# Side-chain substitutions in a minibinder against an NrdH-like glutaredoxin

The target was an NrdH-like glutaredoxin from Bantamvirus.

Target sequence: MSSPAVTVTVFSKPDEMCPQCRATKYWLRKRNIEFEYIDITVDEGALEKLKALGHLQAPVVELKDASGAQIDVWSGHKDTKLSQHFKK

Starting binder: QQQQQQQQKLKIINEIMDLLFDLAELMPDLDDSELFSFVLSVIENGSPGEIEKVKEEAKKLAKKLDPETQKKFAEKFEKMIKLFEKLLQ

Modelled complex:
């Protein structure tokens, strides 16, 4: 029973509504990086949380370590952030 | 009316994204290239100047491909450019 070293959550709109969301999910899926998908168009609580934290643009990507502590969070498709964390 | 125009733009944008991923199938490292960011920038900003950056980057990347793959890449890329022109009208 082991937790993944990093937990990835993608707060996203459906692909057809959000090219940056689609690009981010494609990047992760191509590299077999598992992530939790939260649809902010139907999850009002998640949307309000993101707005309160100042994250106004989809997608929002949140990384947590095995203890649940936040490693990083960003908004928009940012290949530099993705590469920083997942390519070595 | 406004909703219909916005839906038409989203349809064009999704066709552009489909072509971008088709190009990524022809060149697997494309999604780590500046081409992805330039395409997304044209979609977000609607700037004709960004289209030229897309063309320049695509030309550089296509030179690395064998001739048959270059032809497939060029065909899909030309379709993408026409869609950008339609989007920016």
């Amino acid at each position: 029973m082991s937790s993944p070293a990093v937990t990835v959550t993608v707060f996203s709109k459906p692909d057809e509504m959000c090219p940056q969301c689609r690009a981010t999910k494609y990047w992760l899926r191509k590299r077999n990086i598992e992530f939790e998908y939260i649809d902010i168009t139907v999850d009002e609580g998640a949307l309000e949380k993101l707005k309160a934290l100042g994250h106004l643009q989809a997608p929002v990507v949140e990384l947590k370590d095995a203890s649940g502590a936040q490693i990083d969070v960003w908004s928009g498709h940012k290949d530099t952030k993705l590469s920083q964390h997942f390519k070595k | 009316q406004q909703q219909q125009q916005q839906q038409q733009k989203l349809k064009i944008i999704n066709e552009i994204m489909d072509l971008l991923f088709d190009l990524a199938e022809l060149m697997p490292d494309l999604d780590d290239s500046e081409l992805f960011s330039f395409v997304l920038s044209v979609i977000e900003n609607g700037s004709p100047g960004e289209i030229e950056k897309v063309k320049e980057e695509a030309k550089k990347l296509a030179k690395k491909l064998d001739p048959e793959t270059q032809k497939k890449f060029a065909e899909k890329f030309e379709k993408m450019i026409k869609l950008f022109e339609k989007l920016l009208q």

Nothing was measured in the laboratory; every structure and outcome here was predicted by computation.

## The binder's loop at position 32

Proline in place of the binder's Asp32 was predicted to impair binding. Aspartate had hydrogen-bonded to target Trp27 and formed salt bridges with Arg31 and Lys87. Proline made no stable contact, and neighboring loop residues lost some of theirs. New contacts from binder Ser33 to target Asp79 apparently could not make up for the missing charge.

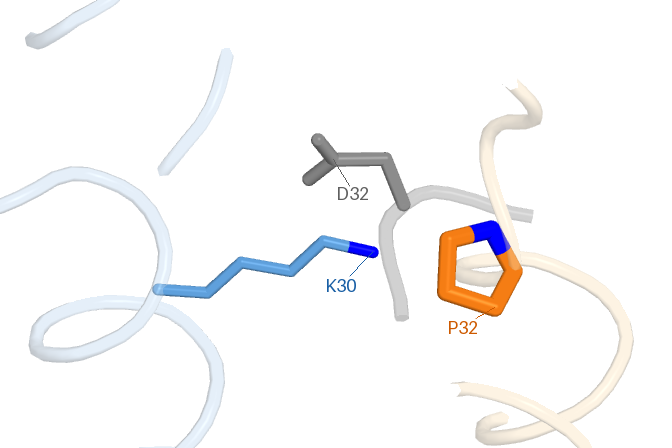
Proline in place of Asp32 with target Lys30, the old binder overlaid on the new pose (old side chain gray, new orange, target residues blue). The close-ups each come from a single predicted structure, whose polar contacts are dashed; a bond that most other predictions lack is treated as absent in the text.

## The helices around target Pro19

With threonine in place of Leu40, in the binder's second helix, predicted affinity decreased. Leucine had rested against both Pro19 and His77 of the target, while threonine reached only His77. The shorter, more polar side chain probably fitted this site less well.

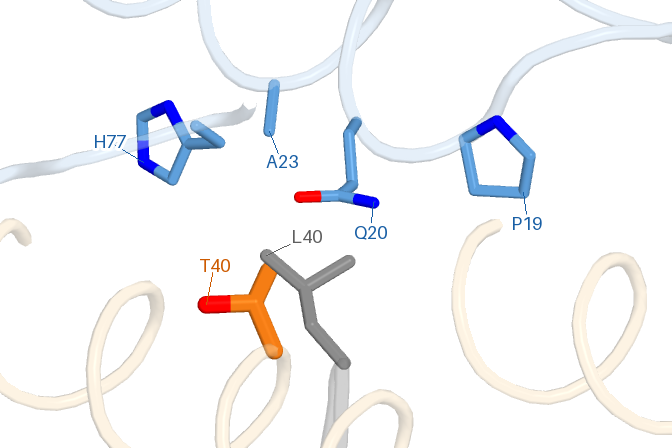
Threonine in place of Leu40, with target Pro19, Gln20, Ala23 and His77.

Valine in place of Ile43, a turn further along, left predicted binding about the same. Both branched side chains lay against target Pro19, suggesting that isoleucine's extra carbon mattered little. The mutant was not kept.

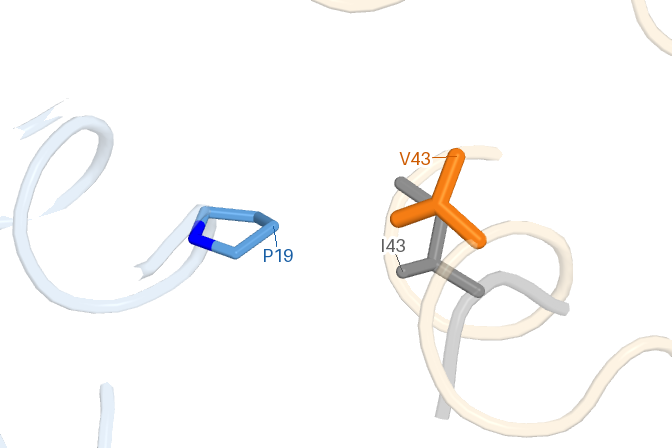
Valine in place of Ile43, with target Pro19.

Phenylalanine in place of Leu10, in the binder's first helix, scored level with the working design. Leucine had only grazed target Glu16, whereas the ring packed against target Met17. The added contact brought no computed benefit, so leucine stayed.

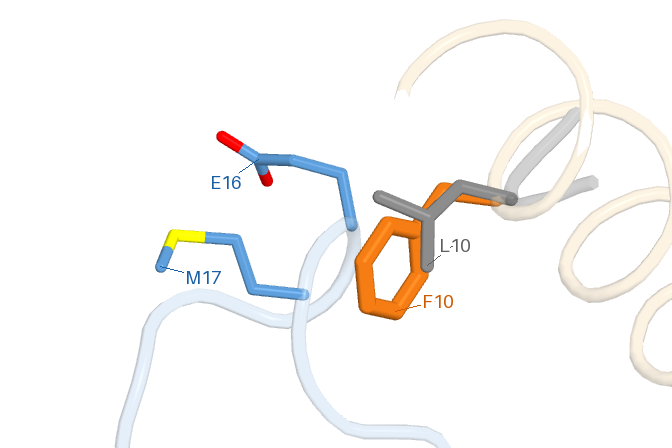
Phenylalanine in place of Leu10, with target Glu16 and Met17.

## The loop facing target Lys30 and Arg31

Tryptophan in place of the loop's Asp31 was computed to be highly unfavorable. Aspartate had lain against target Tyr26 and Lys30 and paired its charge with Lys30 and Arg31. The mutant could not be placed reliably on the target, so its contacts were unknown. Lost charge, added bulk or both may have been responsible.

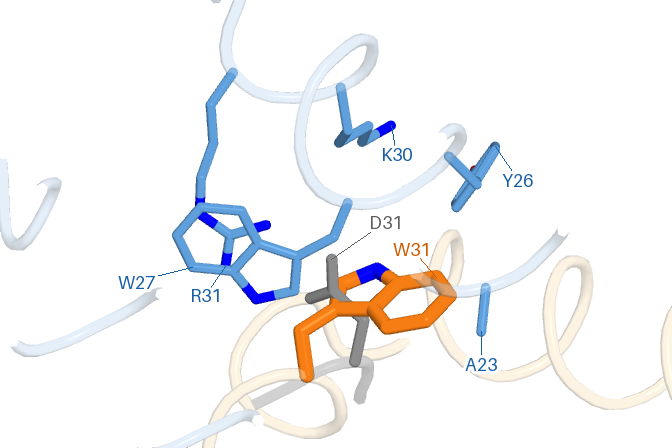
Tryptophan in place of Asp31, with target Tyr26, Trp27, Lys30 and Arg31.

Leucine in place of the binder's Met27 was predicted to improve binding, and this mutant became the working design. Methionine had made no lasting contact and leucine merely brushed target Lys30, so the effect was probably indirect. The loop's contacts shifted: the backbone hydrogen bond to Lys30 passed from binder Pro28 to Leu30, and binder Asp32 took over from Asp31 against target Tyr26.

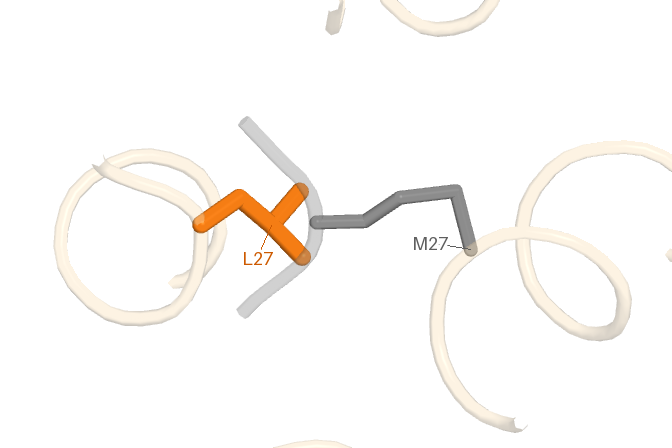
Leucine in place of Met27, with no target residue near enough to draw.

Predicted binding was much weaker with leucine in place of the binder's Asp32. In the working design, aspartate hydrogen-bonded to target Tyr26, packed against it and formed a salt bridge with Lys30. Leucine, like proline earlier, held no consistent contact. Both results suggested that this basic patch called for an acidic partner.

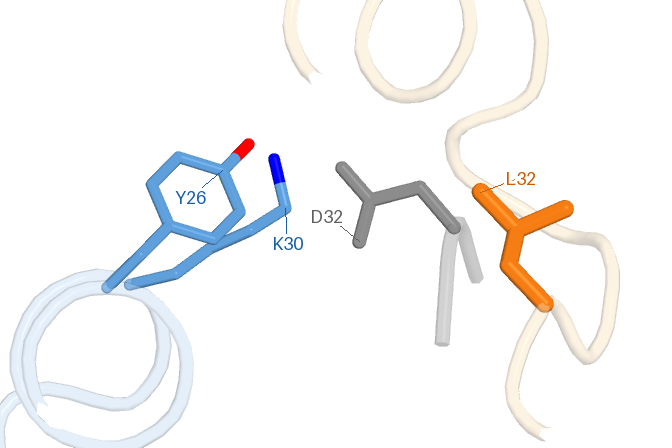
Leucine in place of Asp32, with target Tyr26 and Lys30.

Lysine in place of the loop's Pro28 made little difference to predicted affinity and was set aside. Proline had scarcely reached target Lys30, while lysine bonded to it through the backbone. Binder Leu30 lost its own bond to Lys30, however, and Asp31 lost its salt bridge to target Arg31, so gains and losses may have canceled.

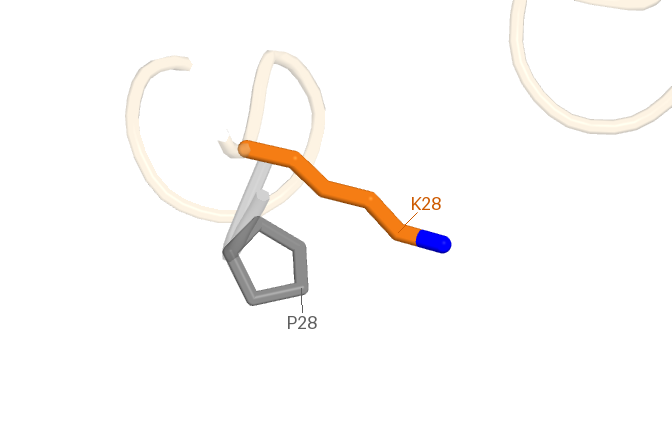
Lysine in place of Pro28, with no target residue within drawing range.

Threonine in place of the binder's Leu30 was computed to be roughly neutral, and leucine was retained. This position's backbone hydrogen bond to target Lys30 disappeared and other loop contacts loosened. New contacts from the first helix to target Arg22 and Tyr26 perhaps compensated.

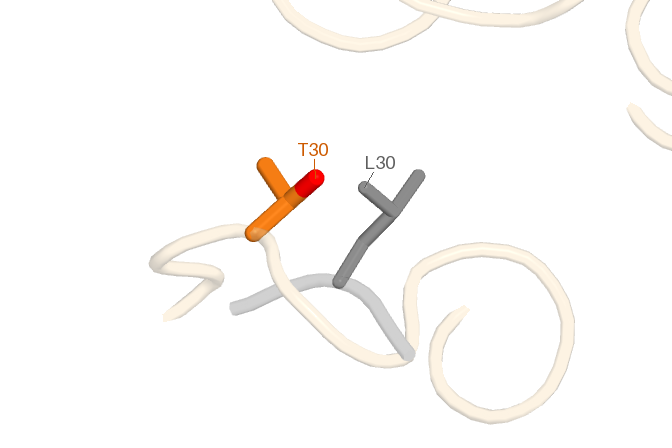
Threonine in place of Leu30, with no target residue close enough to show.

## The helical face from target Glu16 to His77

Alanine in place of the binder's Leu40 scored far below the working design. Leucine had been touching target Pro19, Gln20 and His77, and the mutant yielded no dependable model of the complex. A lone methyl group presumably could not span these residues, consistent with the milder loss seen with threonine.

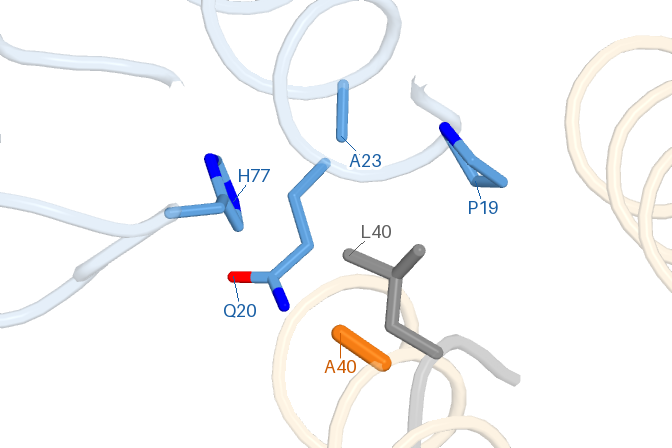
Alanine in place of Leu40, with target Pro19, Gln20, Ala23 and His77.

Predicted affinity increased with isoleucine in place of Phe21 in the first helix, and the substitution joined Leu27 in the working design. Phenylalanine had packed against target Arg22 and Tyr26. Isoleucine kept Tyr26 while binder Met17 picked up Arg22, although binder Asp32 let go of Tyr26. The smaller side chain may have let the helix settle better, but the contacts alone did not explain the gain.

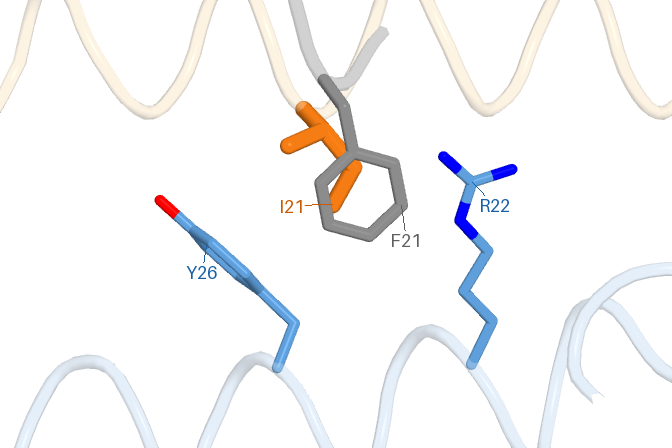
Isoleucine in place of Phe21, with target Arg22 and Tyr26.

Tyrosine in place of Glu25, late in the same helix, was computed to be unfavorable. Glutamate had hydrogen-bonded to target Tyr26, whereas the new ring only leaned against it. A carboxylate is a good hydrogen-bond acceptor, and that interaction seemed to be worth more here than aromatic packing.

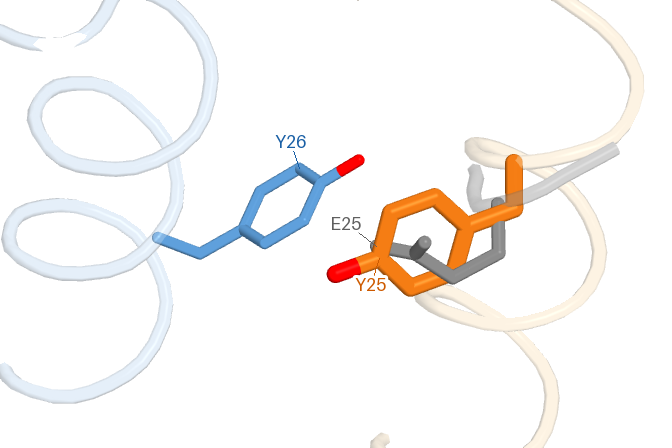
Tyrosine in place of Glu25, with target Tyr26.

Glutamine in place of the first helix's Asn14 gave weaker predicted binding. Both amides packed against target Glu16 and hydrogen-bonded to its backbone, so the contacts offered no explanation. The longer, more flexible side chain may have been costlier to hold still.

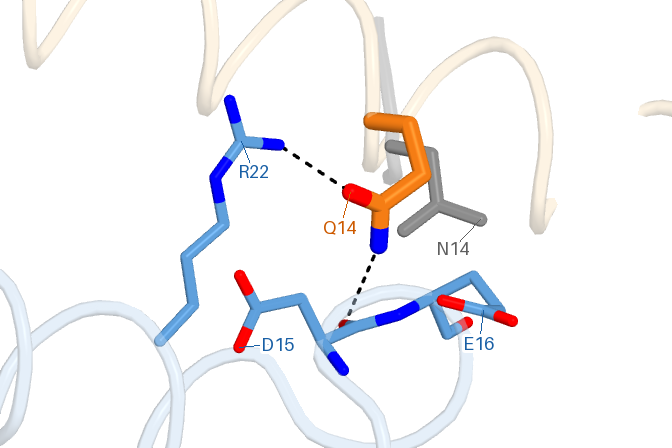
Glutamine in place of Asn14, with target Asp15, Glu16 and Arg22.

Isoleucine in place of Phe36, in the second helix, scored above the working design and was carried forward. The ring had lain against target Ala23 and Tyr26, while isoleucine met His77 instead. Binder Met17 and Leu40 both gained contact with Ala23, though binder Glu44 lost its hydrogen bond to target Gln20. Removing the ring plausibly allowed the neighboring hydrophobic residues to pack more closely.

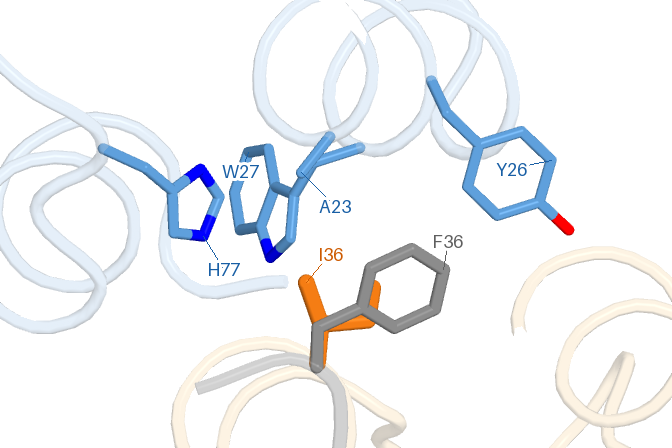
Isoleucine in place of Phe36, with target Ala23, Tyr26, Trp27 and His77.

With aspartate in place of the binder's Glu25, predicted binding was essentially unchanged, and glutamate remained. Glutamate had both packed against target Tyr26 and hydrogen-bonded to it. Aspartate kept the hydrogen bond and added one through its backbone. Taken with the tyrosine mutant, this suggested that the acidic group mattered more than side-chain length.

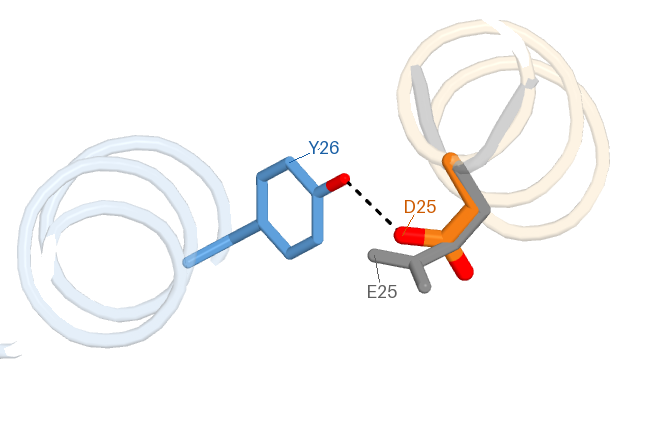
Aspartate in place of Glu25, with target Tyr26.

Phenylalanine in place of the binder's Leu40 was predicted to impair binding severely. Leucine by then touched target Pro19, Gln20, Ala23 and His77, and no trustworthy bound arrangement emerged for the mutant. Since smaller residues had also fared worse, the site appeared to select for size and shape as well as hydrophobicity.

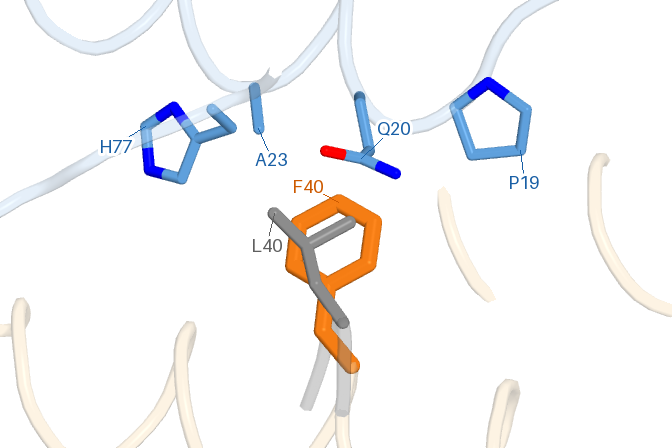
Phenylalanine in place of Leu40, with target Pro19, Gln20, Ala23 and His77.

Methionine in place of the binder's Leu10 had no appreciable effect on predicted affinity and was not adopted. Like phenylalanine, it exchanged a glancing contact with target Glu16 for packing against target Met17. This position seemed to lie at a tolerant edge of the interface.

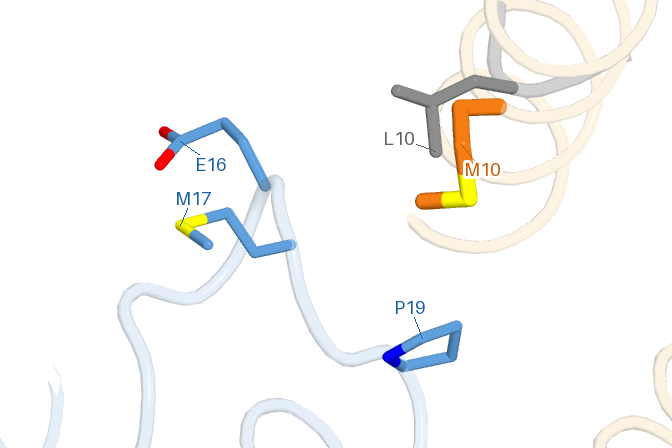
Methionine in place of Leu10, with target Glu16, Met17 and Pro19.

## The interface as a whole

The best design carried leucine in place of Met27, isoleucine in place of Phe21 and isoleucine in place of Phe36. It scored far above the starting binder, and its interface was predicted with confidence.

Final binder: QQQQQQQQKLKIINEIMDLLIDLAELLPDLDDSELISFVLSVIENGSPGEIEKVKEEAKKLAKKLDPETQKKFAEKFEKMIKLFEKLLQ

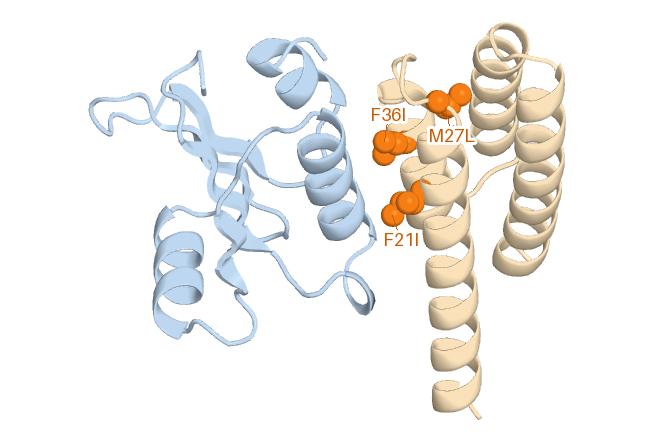
The final complex, with the target pale blue, the binder pale orange and the substituted side chains as orange spheres.

The predictions favored medium-sized aliphatic side chains on the binder's helices. Binder Ile13, Met17, Leu40 and Ile43 surrounded target Pro19, with Leu40 also reaching Gln20, Ala23 and His77. Position 40 did best with leucine, while 43 accepted valine. Isoleucine was preferred to phenylalanine both at 21, against target Arg22 and Tyr26, and at 36, against His77.

Around this core, the predictions favored acidic partners. Binder Asp31 and Asp32 complemented the target's Lys30 and Arg31, and either acid at 25 could hydrogen-bond to target Tyr26. Binder Asp18 paired with target Arg22, though it was never varied. Leucine was preferred to methionine at binder position 27, and asparagine to glutamine at 14, whereas 10, 28 and 30 tolerated the substitutions tried. The changes to avoid, by these predictions, were shrinking or enlarging Leu40 and trading the acids at 25, 31 or 32 for nonpolar or aromatic residues.